The target was the dual-action ribosomal maturation protein DarP from Gammaproteobacteria. Its binding site was a largely helical surface on which small and branched nonpolar side chains lay among acidic and other polar groups. All structures and outcomes described here were computed rather than measured, with effects on binding estimated from modelled interfaces.

Target sequence: MWTDDPDDYEPELPPSKSQLKRDSAALHDLGQELIELPPEQLARLDLPPGLLDAVRLGQTITAHGGLRRQRKYIGKLLRDLDPEPIRQALADLKVVSADAVRLQHTCERWRERMLAGGDAAVNEFLAEYPEADRQKLRQLVRDGQRERQAGQAPRAARALFRHVRETLSADADADGTGEFEEEAPEAD

Starting minibinder, 63 residues: QDDDADEYARRLFSALKQLQEVRRRLRHGHGHDHDDDKAEEKALRKKLISFYQAYQSAERAAQ

In silico complex, binder last:
């Protein structure tokens, strides 16, 4: 093409109007995520002081109109810095939180199966997690059944939960490829 | 109790920063260092889950 004229060169195209609109909406969403954080977590993000103050103020606002204006202001502040480290930290925290919830529910389901089913359910668990300690599991299940029947504090049931969690955490490390692991919650 | 929650929040966010750095190295790393960085990323993800759960437990106990 004949456009070697220096005046016709554009070094790099500016973002489209649609891209600028999406970028602005994304920054508003990020600002809302910051407002929704527990205050002790917000303090750990190493935010610039002006942004930190603006987010903390947003956390105190109860009126919908005032909060909307504060979110827009926070979005403006986010435009003046590189928000990617903040976005990455929040995304990682969200993934970690979801993984923690899934692990908790899986451990609760196994605990209840074992407390209800006794040795048969322990055998099912050991078929999936052969490195688990059979004698410890049996002891905890029997003690947990006893305390539940007696209406006592669930000390053994809590210990069973922790033991299951330790087992599941160790097994996940042994695979090393959790990316392709299918995880479907069991129906209770 | 509040001291425990603050400590686990500190560890959680310190590990998040380390994870971001490991991921940066994975984008620019070499084959040998690449395998070591993959192992570190996995270990950090396990630590993050553990610290998050400990943080939640400590936060609930403080209430």
């Amino acid at each position: 093409m004949w456009t070697d004229d220096p005046d016709d060169y554009e070094p790099e195209l500016p973002p489209s109007k649609s891209q600028l609109k999406r970028d602005s909406a994304a920054l508003h969403d990020l600002g809302q995520e910051l407002i929704e954080l527990p205050p002790e977590q917000l303090a750990r993000l190493d935010l610039p002081p002006g942004l930190l103050d603006a987010v903390r103020l947003g956390q105190t606002i109860t009126a919908h109109g005032g909060l909307r204006r504060q979110r827009k202001y926070i979005g403006k502040l986010l435009r003046d810095l590189d928000p990617e480290p903040i976005r990455q930290a929040l995304a990682d925290l969200k993934v970690v939180s979801a993984d923690a919830v899934r692990l908790q529910h899986t451990c609760e389901r196994w605990r209840e199966r074992m407390l209800a089913g006794g040795d048969a359910a322990v055998n099912e668990f050991l078929a999936e997690y052969p490195e688990a300690d059979r004698q410890k599991l049996r002891q905890l299940v029997r003690d947990g059944q006893r305390e539940r029947q007696a209406g006592q504090a669930p000390r053994a049931a809590r210990a069973l939960f922790r033991h299951v969690r330790e087992t599941l955490s160790a097994d996940a490390d042994a695979d090393g490829t959790g990316e392709f692991e299918e995880e479907a919650p069991e129906a209770d | 109790q509040d001291d425990d929650a603050d400590e686990y929040a500190r560890r959680l966010f310190s590990a998040l920063k380390q994870l971001q750095e490991v991921r940066r190295r994975l984008r620019h790393g070499h084959g040998h260092d690449h395998d070591d960085d993959k192992a570190e990323e996995k270990a950090l993800r396990k630590k993050l889950i553990s610290f998050y759960q400990a943080y939640q437990s400590a936060e609930r106990a403080a209430q």

The binder met the target with two helices. On the first, Phe13 lay against target Gln41, Arg44 and Leu45, while Lys17 and Arg23 formed salt bridges to target Asp46 and Asp92, respectively. On the second, Leu48, Ile49, Tyr52 and Gln53 followed the target helix from Leu93 to Ala100, and Tyr55 reached target Glu40 and Gln41. Every mutation was made in the binder, and each mutant was compared with the baseline, the best design up to that point.

Binding to the target under Leu19Tyr was predicted to be impaired. Leu19, on the first helix, had rested against target Asp92, and the mutant could not be placed reliably on the target. A large, rigid phenol may have been difficult to accommodate there, and leucine was kept.

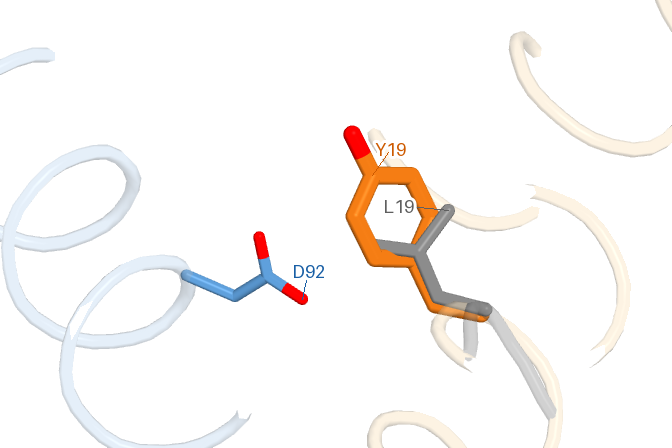
Leu19Tyr laid onto the baseline pose beside target Asp92, with the old side chain in gray, the new one in orange and the target residue in blue. In every panel, a dashed line is a polar contact in that particular model; the description keeps to bonds found in a majority of the models.

Mutant Leu48Phe behaved in the model as a compromised binder. Leu48, on the second helix, had made a nonpolar contact with target Val96, whereas phenylalanine gave no dependable binding arrangement. Since both side chains are hydrophobic, size or shape was the likelier problem, and the mutation was dropped.

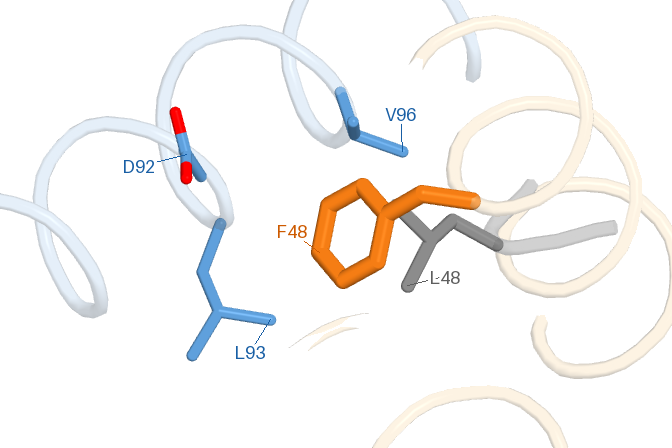
Leu48Phe with target Asp92, Leu93 and Val96.

The Phe13Tyr change seemed to hurt predicted binding. The original ring had nestled against target Gln41, Arg44 and Leu45, but the mutant's position on the target was uncertain. Tyrosine adds only a hydroxyl, which may have lacked room or a hydrogen-bonding partner. The starting design remained the baseline.

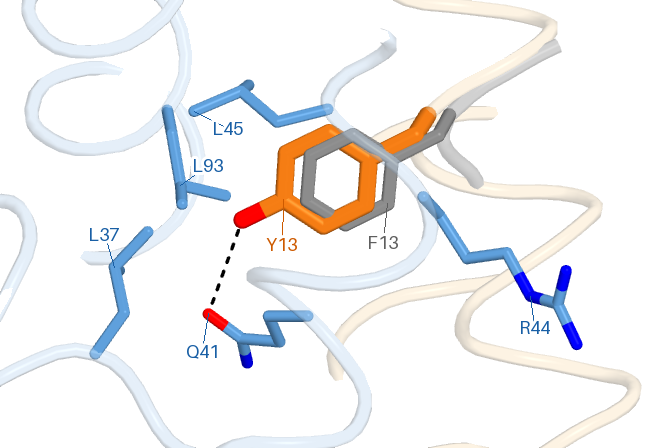
Phe13Tyr with target Leu37, Gln41, Arg44, Leu45 and Leu93.

Once Gln53Trp was made, the modelled interaction with the target was strengthened. Gln53, on the second helix, had touched target Ala100 and formed a hydrogen bond to its backbone. Tryptophan retained both interactions and, with a shift in the binder's pose, also reached target Leu103, Gln104, Phe161 and Arg165. The indole probably suited this patch because it can still donate a hydrogen bond while covering much more nonpolar surface. This mutant became the baseline.

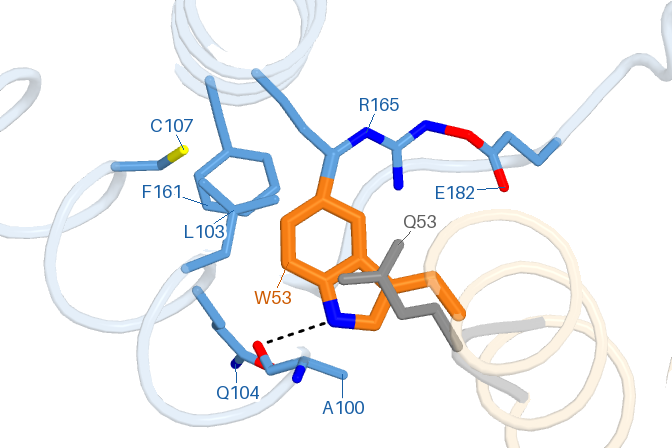
Gln53Trp with target Ala100, Leu103, Gln104, Phe161 and Arg165.

Swapping in Ser50Met was predicted to leave an equally good binder. Ser50, on the second helix, had only grazed target Ala172, and methionine settled against target Ser169 and Phe180. However, the pose moved and binder Trp53 lost its hydrogen bond to the backbone of target Ala100. Gain and loss may have cancelled, and serine was retained.

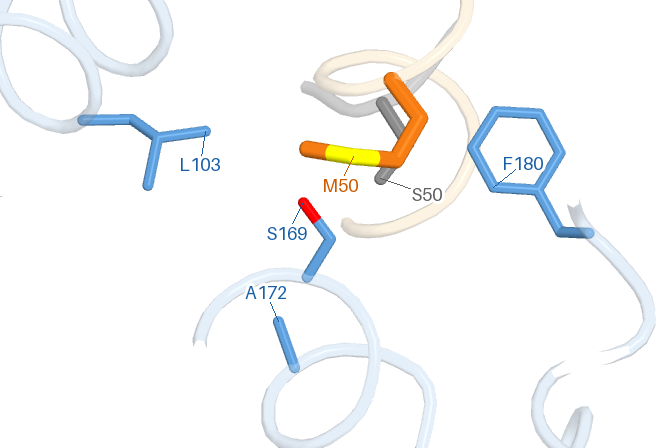
Ser50Met with target Leu103, Ser169, Ala172 and Phe180.

For Tyr52Gln, the computed binding outlook was strongly negative. Tyr52 had covered target Val96, Ser97 and Ala100 and formed a hydrogen bond with Ser97, and no convincing complex emerged without it. Glutamine can also form hydrogen bonds, which suggested that the broad ring lying over these small residues was what it failed to replace. The mutant was discarded.

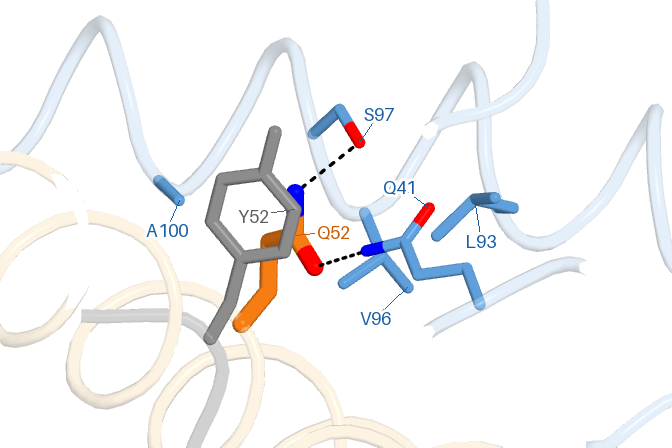
Tyr52Gln with target Gln41, Leu93, Val96, Ser97 and Ala100.

Predicted binding under Leu19Ile was preserved. In this baseline Leu19 made only glancing contact with target Asp92, and isoleucine did the same. An aliphatic side chain of equal size thus appeared acceptable where tyrosine had not been, but it offered no advantage and was not adopted.

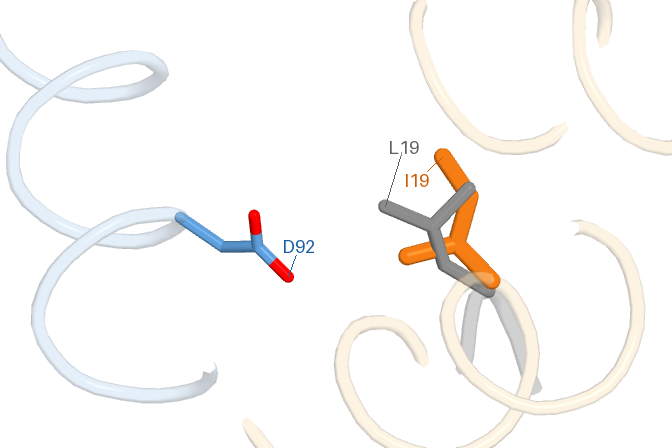
Leu19Ile with target Asp92.

Mutant Phe13Tyr, now built on the baseline containing Trp53, behaved in the model as a severely compromised binder. Phe13 had still occupied the patch formed by target Gln41, Arg44 and Leu45, and adding the hydroxyl again left the complex poorly defined. The more extensive packing on the second helix evidently did not compensate, so phenylalanine stayed.

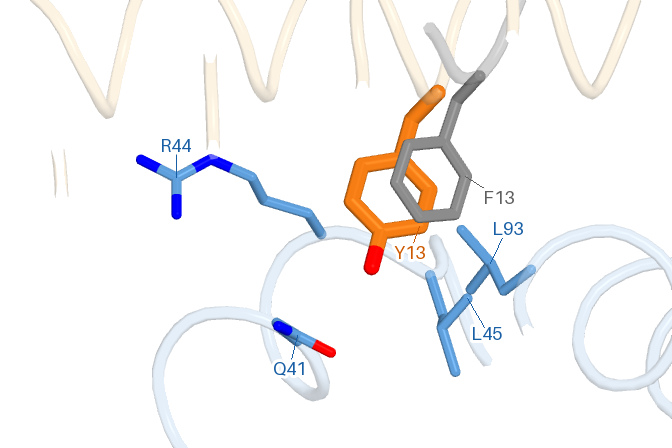
Phe13Tyr with target Gln41, Arg44, Leu45 and Leu93.

The Tyr55Ile change seemed to hurt predicted binding greatly. Tyr55 had lain against target Glu40 and Gln41, with a hydrogen bond to Glu40, and the mutant had no trustworthy placement. Isoleucine is shorter and has no polar group on its side chain, so it probably supplied neither the reach nor the bond. It was not carried forward.

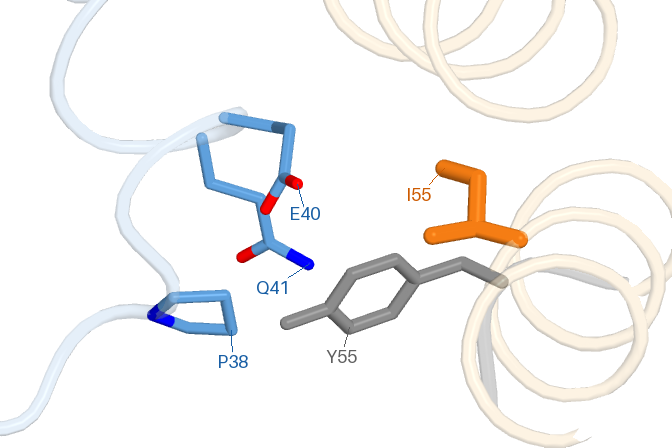
Tyr55Ile with target Pro38, Glu40 and Gln41.

Once Ala54Met was made, the computed interaction remained about as in the baseline. The longer side chain turned a marginal contact with target Phe180 into firmer packing, while binder Tyr52 lost contact with target Ala100. Phe180 lies in the acidic, possibly mobile tail of the target, where extra packing may have been worth little. Alanine was kept.

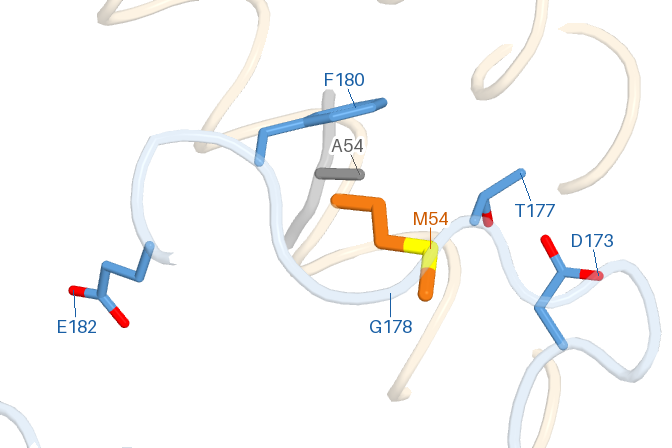
Ala54Met with target Asp173, Thr177, Gly178, Phe180 and Glu182.

Swapping in Arg45Tyr was predicted to give a stronger binder. Arg45, on the second helix, had formed a salt bridge with target Asp99 in the starting design but had no persistent partner in this baseline. Tyrosine leaned on target Val96 and formed a hydrogen bond to Asp99, plausibly matching a surface with a nonpolar group beside a carboxylate. Elsewhere, binder Ala9 gained contact with target Glu40, and binder Tyr52 lost contact with Val96. Tyr45 joined Trp53 in the baseline.

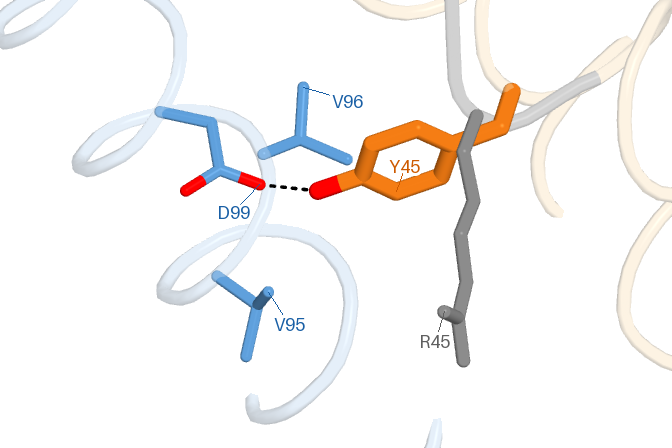
Arg45Tyr with target Val95, Val96 and Asp99.

For Ser50Asn, the computed binding outlook was neutral. Serine now only brushed target Glu182, whereas asparagine formed a hydrogen bond to target Arg165 and rested on target Phe180. Binder Leu12, Leu16 and Tyr52 also gained contacts with target Leu93, Ala89 and Val96, respectively. These additions did not explain the unchanged result, and the baseline stood.

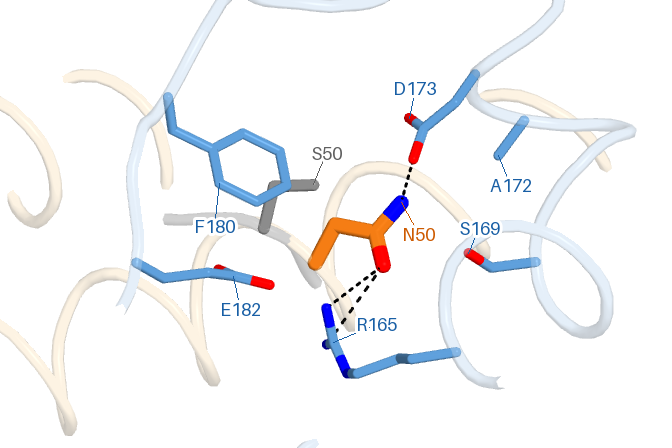
Ser50Asn with target Arg165, Ser169, Phe180 and Glu182.

Binding under Leu48Phe, tried again with Tyr45 and Trp53 present, was predicted to be sharply impaired. Leu48 had continued to sit against target Val96, and the aromatic replacement again yielded no credible docking arrangement. A loss in both backgrounds supported the inference that this contact favored the smaller, branched leucine, which was retained.

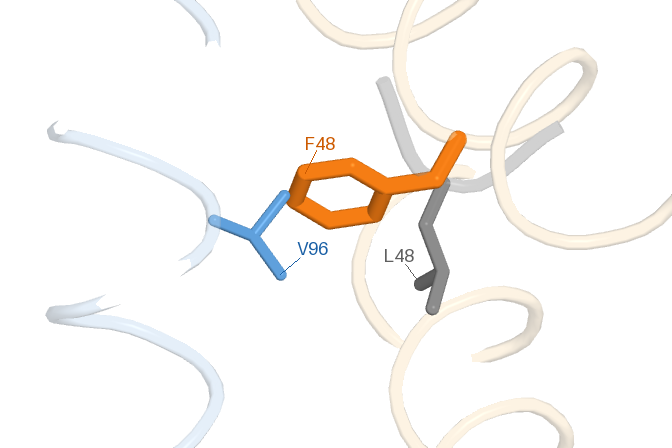
Leu48Phe with target Val96.

Mutant Tyr55Arg behaved in the model as a much poorer binder. In this baseline Tyr55 had both packed against and formed hydrogen bonds with target Glu40 and Gln41. Although arginine might have paired with the glutamate, the mutant could not be positioned with confidence. Together with the isoleucine result, this suggested that neither positive charge nor hydrophobicity could stand in for a flat ring with a polar tip. Tyrosine stayed.

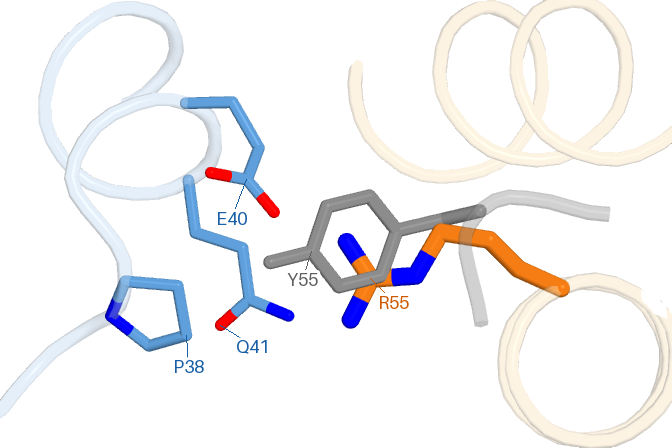
Tyr55Arg with target Pro38, Glu40 and Gln41.

The Ser50Tyr change seemed to help predicted binding. In place of serine's faint contact with target Glu182, tyrosine lay against target Arg165, a residue type that often pairs well with aromatic rings. Binder Phe13, Leu16 and Tyr52 gained contacts with target Leu93, Ala89 and Val96, respectively. Binder Ala9 and Ile49 lost theirs with target Glu40 and Ala100, and Tyr52 lost its hydrogen bond to target Ser97. Because methionine and asparagine had been neutral here, ring packing on Arg165 was a plausible source of the gain, although the wider rearrangement may have contributed. Tyr50 entered the baseline.

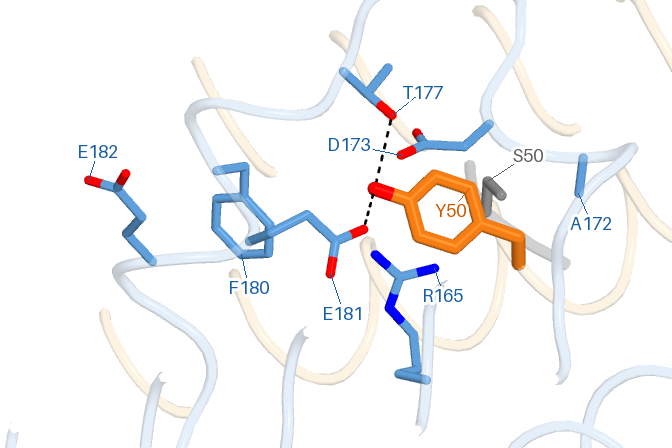
Ser50Tyr with target Arg165, Ala172, Phe180 and Glu182.

Once Phe13Asp was made, the modelled interaction was badly undermined. The phenyl ring had been in contact with target Gln41, Arg44, Leu45 and Leu93, and no reliable complex was obtained with aspartate. A short, charged side chain probably left the leucines uncovered and was costly to bury, despite the nearby arginine. The mutation was rejected.

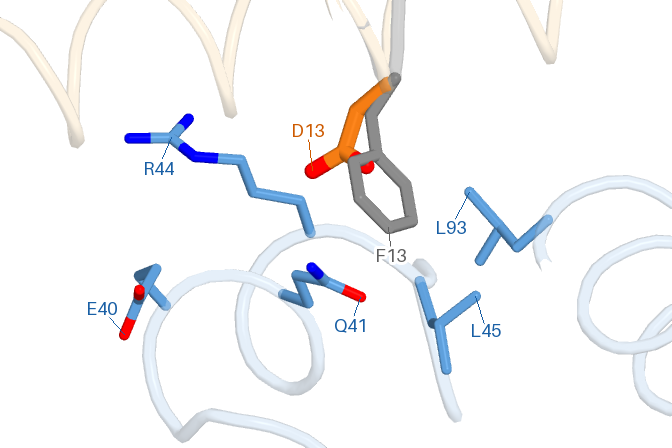
Phe13Asp laid onto the baseline pose, with target Glu40, Gln41, Arg44, Leu45 and Leu93.

Swapping in Arg10Lys was expected to leave an equally good binder. Both side chains, on the first helix, only skimmed target Arg44. The exchange conserved the positive charge at an apparently peripheral position, and arginine was kept.

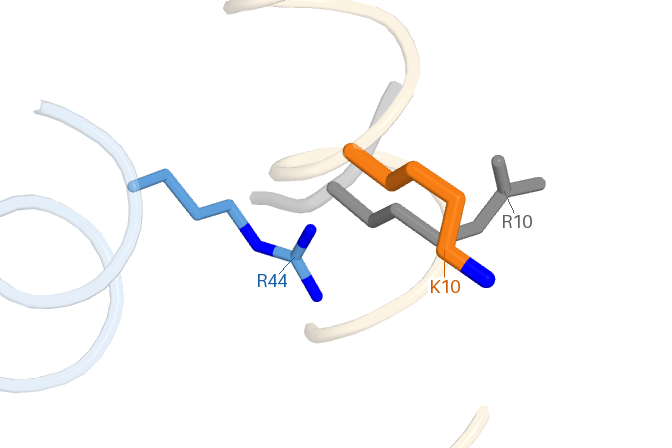
Arg10Lys with target Arg44.

For Ala9Leu, the computed binding outlook was positive. Ala9, one helical turn from binder Phe13, had scarcely reached target Arg44, whereas leucine fitted against target Glu40, Gln41 and Arg44. It probably filled unused space along the methylene groups of these polar side chains. Binder Tyr55 gave up its packing against Glu40, apparently at a tolerable cost, and Leu9 was carried forward.

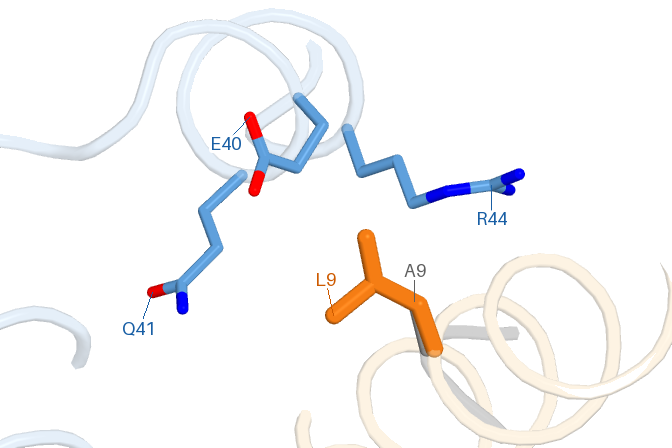
Ala9Leu with target Glu40, Gln41 and Arg44.

The best design overall was Ala9Leu/Arg45Tyr/Ser50Tyr/Gln53Trp. It was predicted to bind far better than the starting design, and its interface was modelled with confidence.

Final sequence: QDDDADEYLRRLFSALKQLQEVRRRLRHGHGHDHDDDKAEEKALYKKLIYFYWAYQSAERAAQ

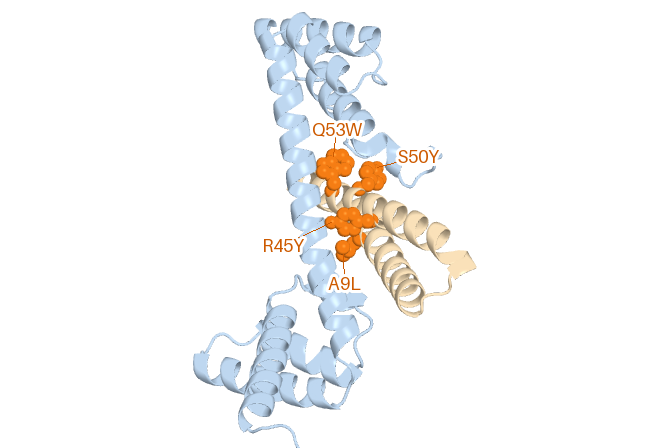
The whole final complex, with the target in pale blue, the binder in pale orange and the side chains of Ala9Leu/Arg45Tyr/Ser50Tyr/Gln53Trp as orange spheres.

On the binder's first helix, the predictions favored nonpolar side chains: leucine at position 9 against target Glu40, Gln41 and Arg44, and phenylalanine at 13 reaching target Leu45 and Leu93. On the second, they favored leucine at 48 against target Val96, with aromatic residues capable of hydrogen bonding around it. Tyr45 spanned target Val96 and Asp99, Tyr52 covered target Val96, Ser97 and Ala100 while bonding to Gln41, and Tyr55 bonded to target Glu40. Tyr50 and Trp53 shared target Arg165, with the tryptophan also covering Ala100, Leu103 and Phe161 and now bonding to Gln104. The salt bridges from binder Lys17 and Arg23 to target Asp46 and Asp92 were still present, although their importance was not tested.

The predictions disfavored a hydroxyl or negative charge at binder position 13, aromatic bulk at 19 or 48, and removal of the ring at 52 or 55. Conservative exchanges at 10 and 19 and added contact with target Phe180 brought no computed benefit. The favored course was to preserve the closely fitted residues and to place leucine or aromatic side chains at neighboring positions that had made little contact with the target's helices.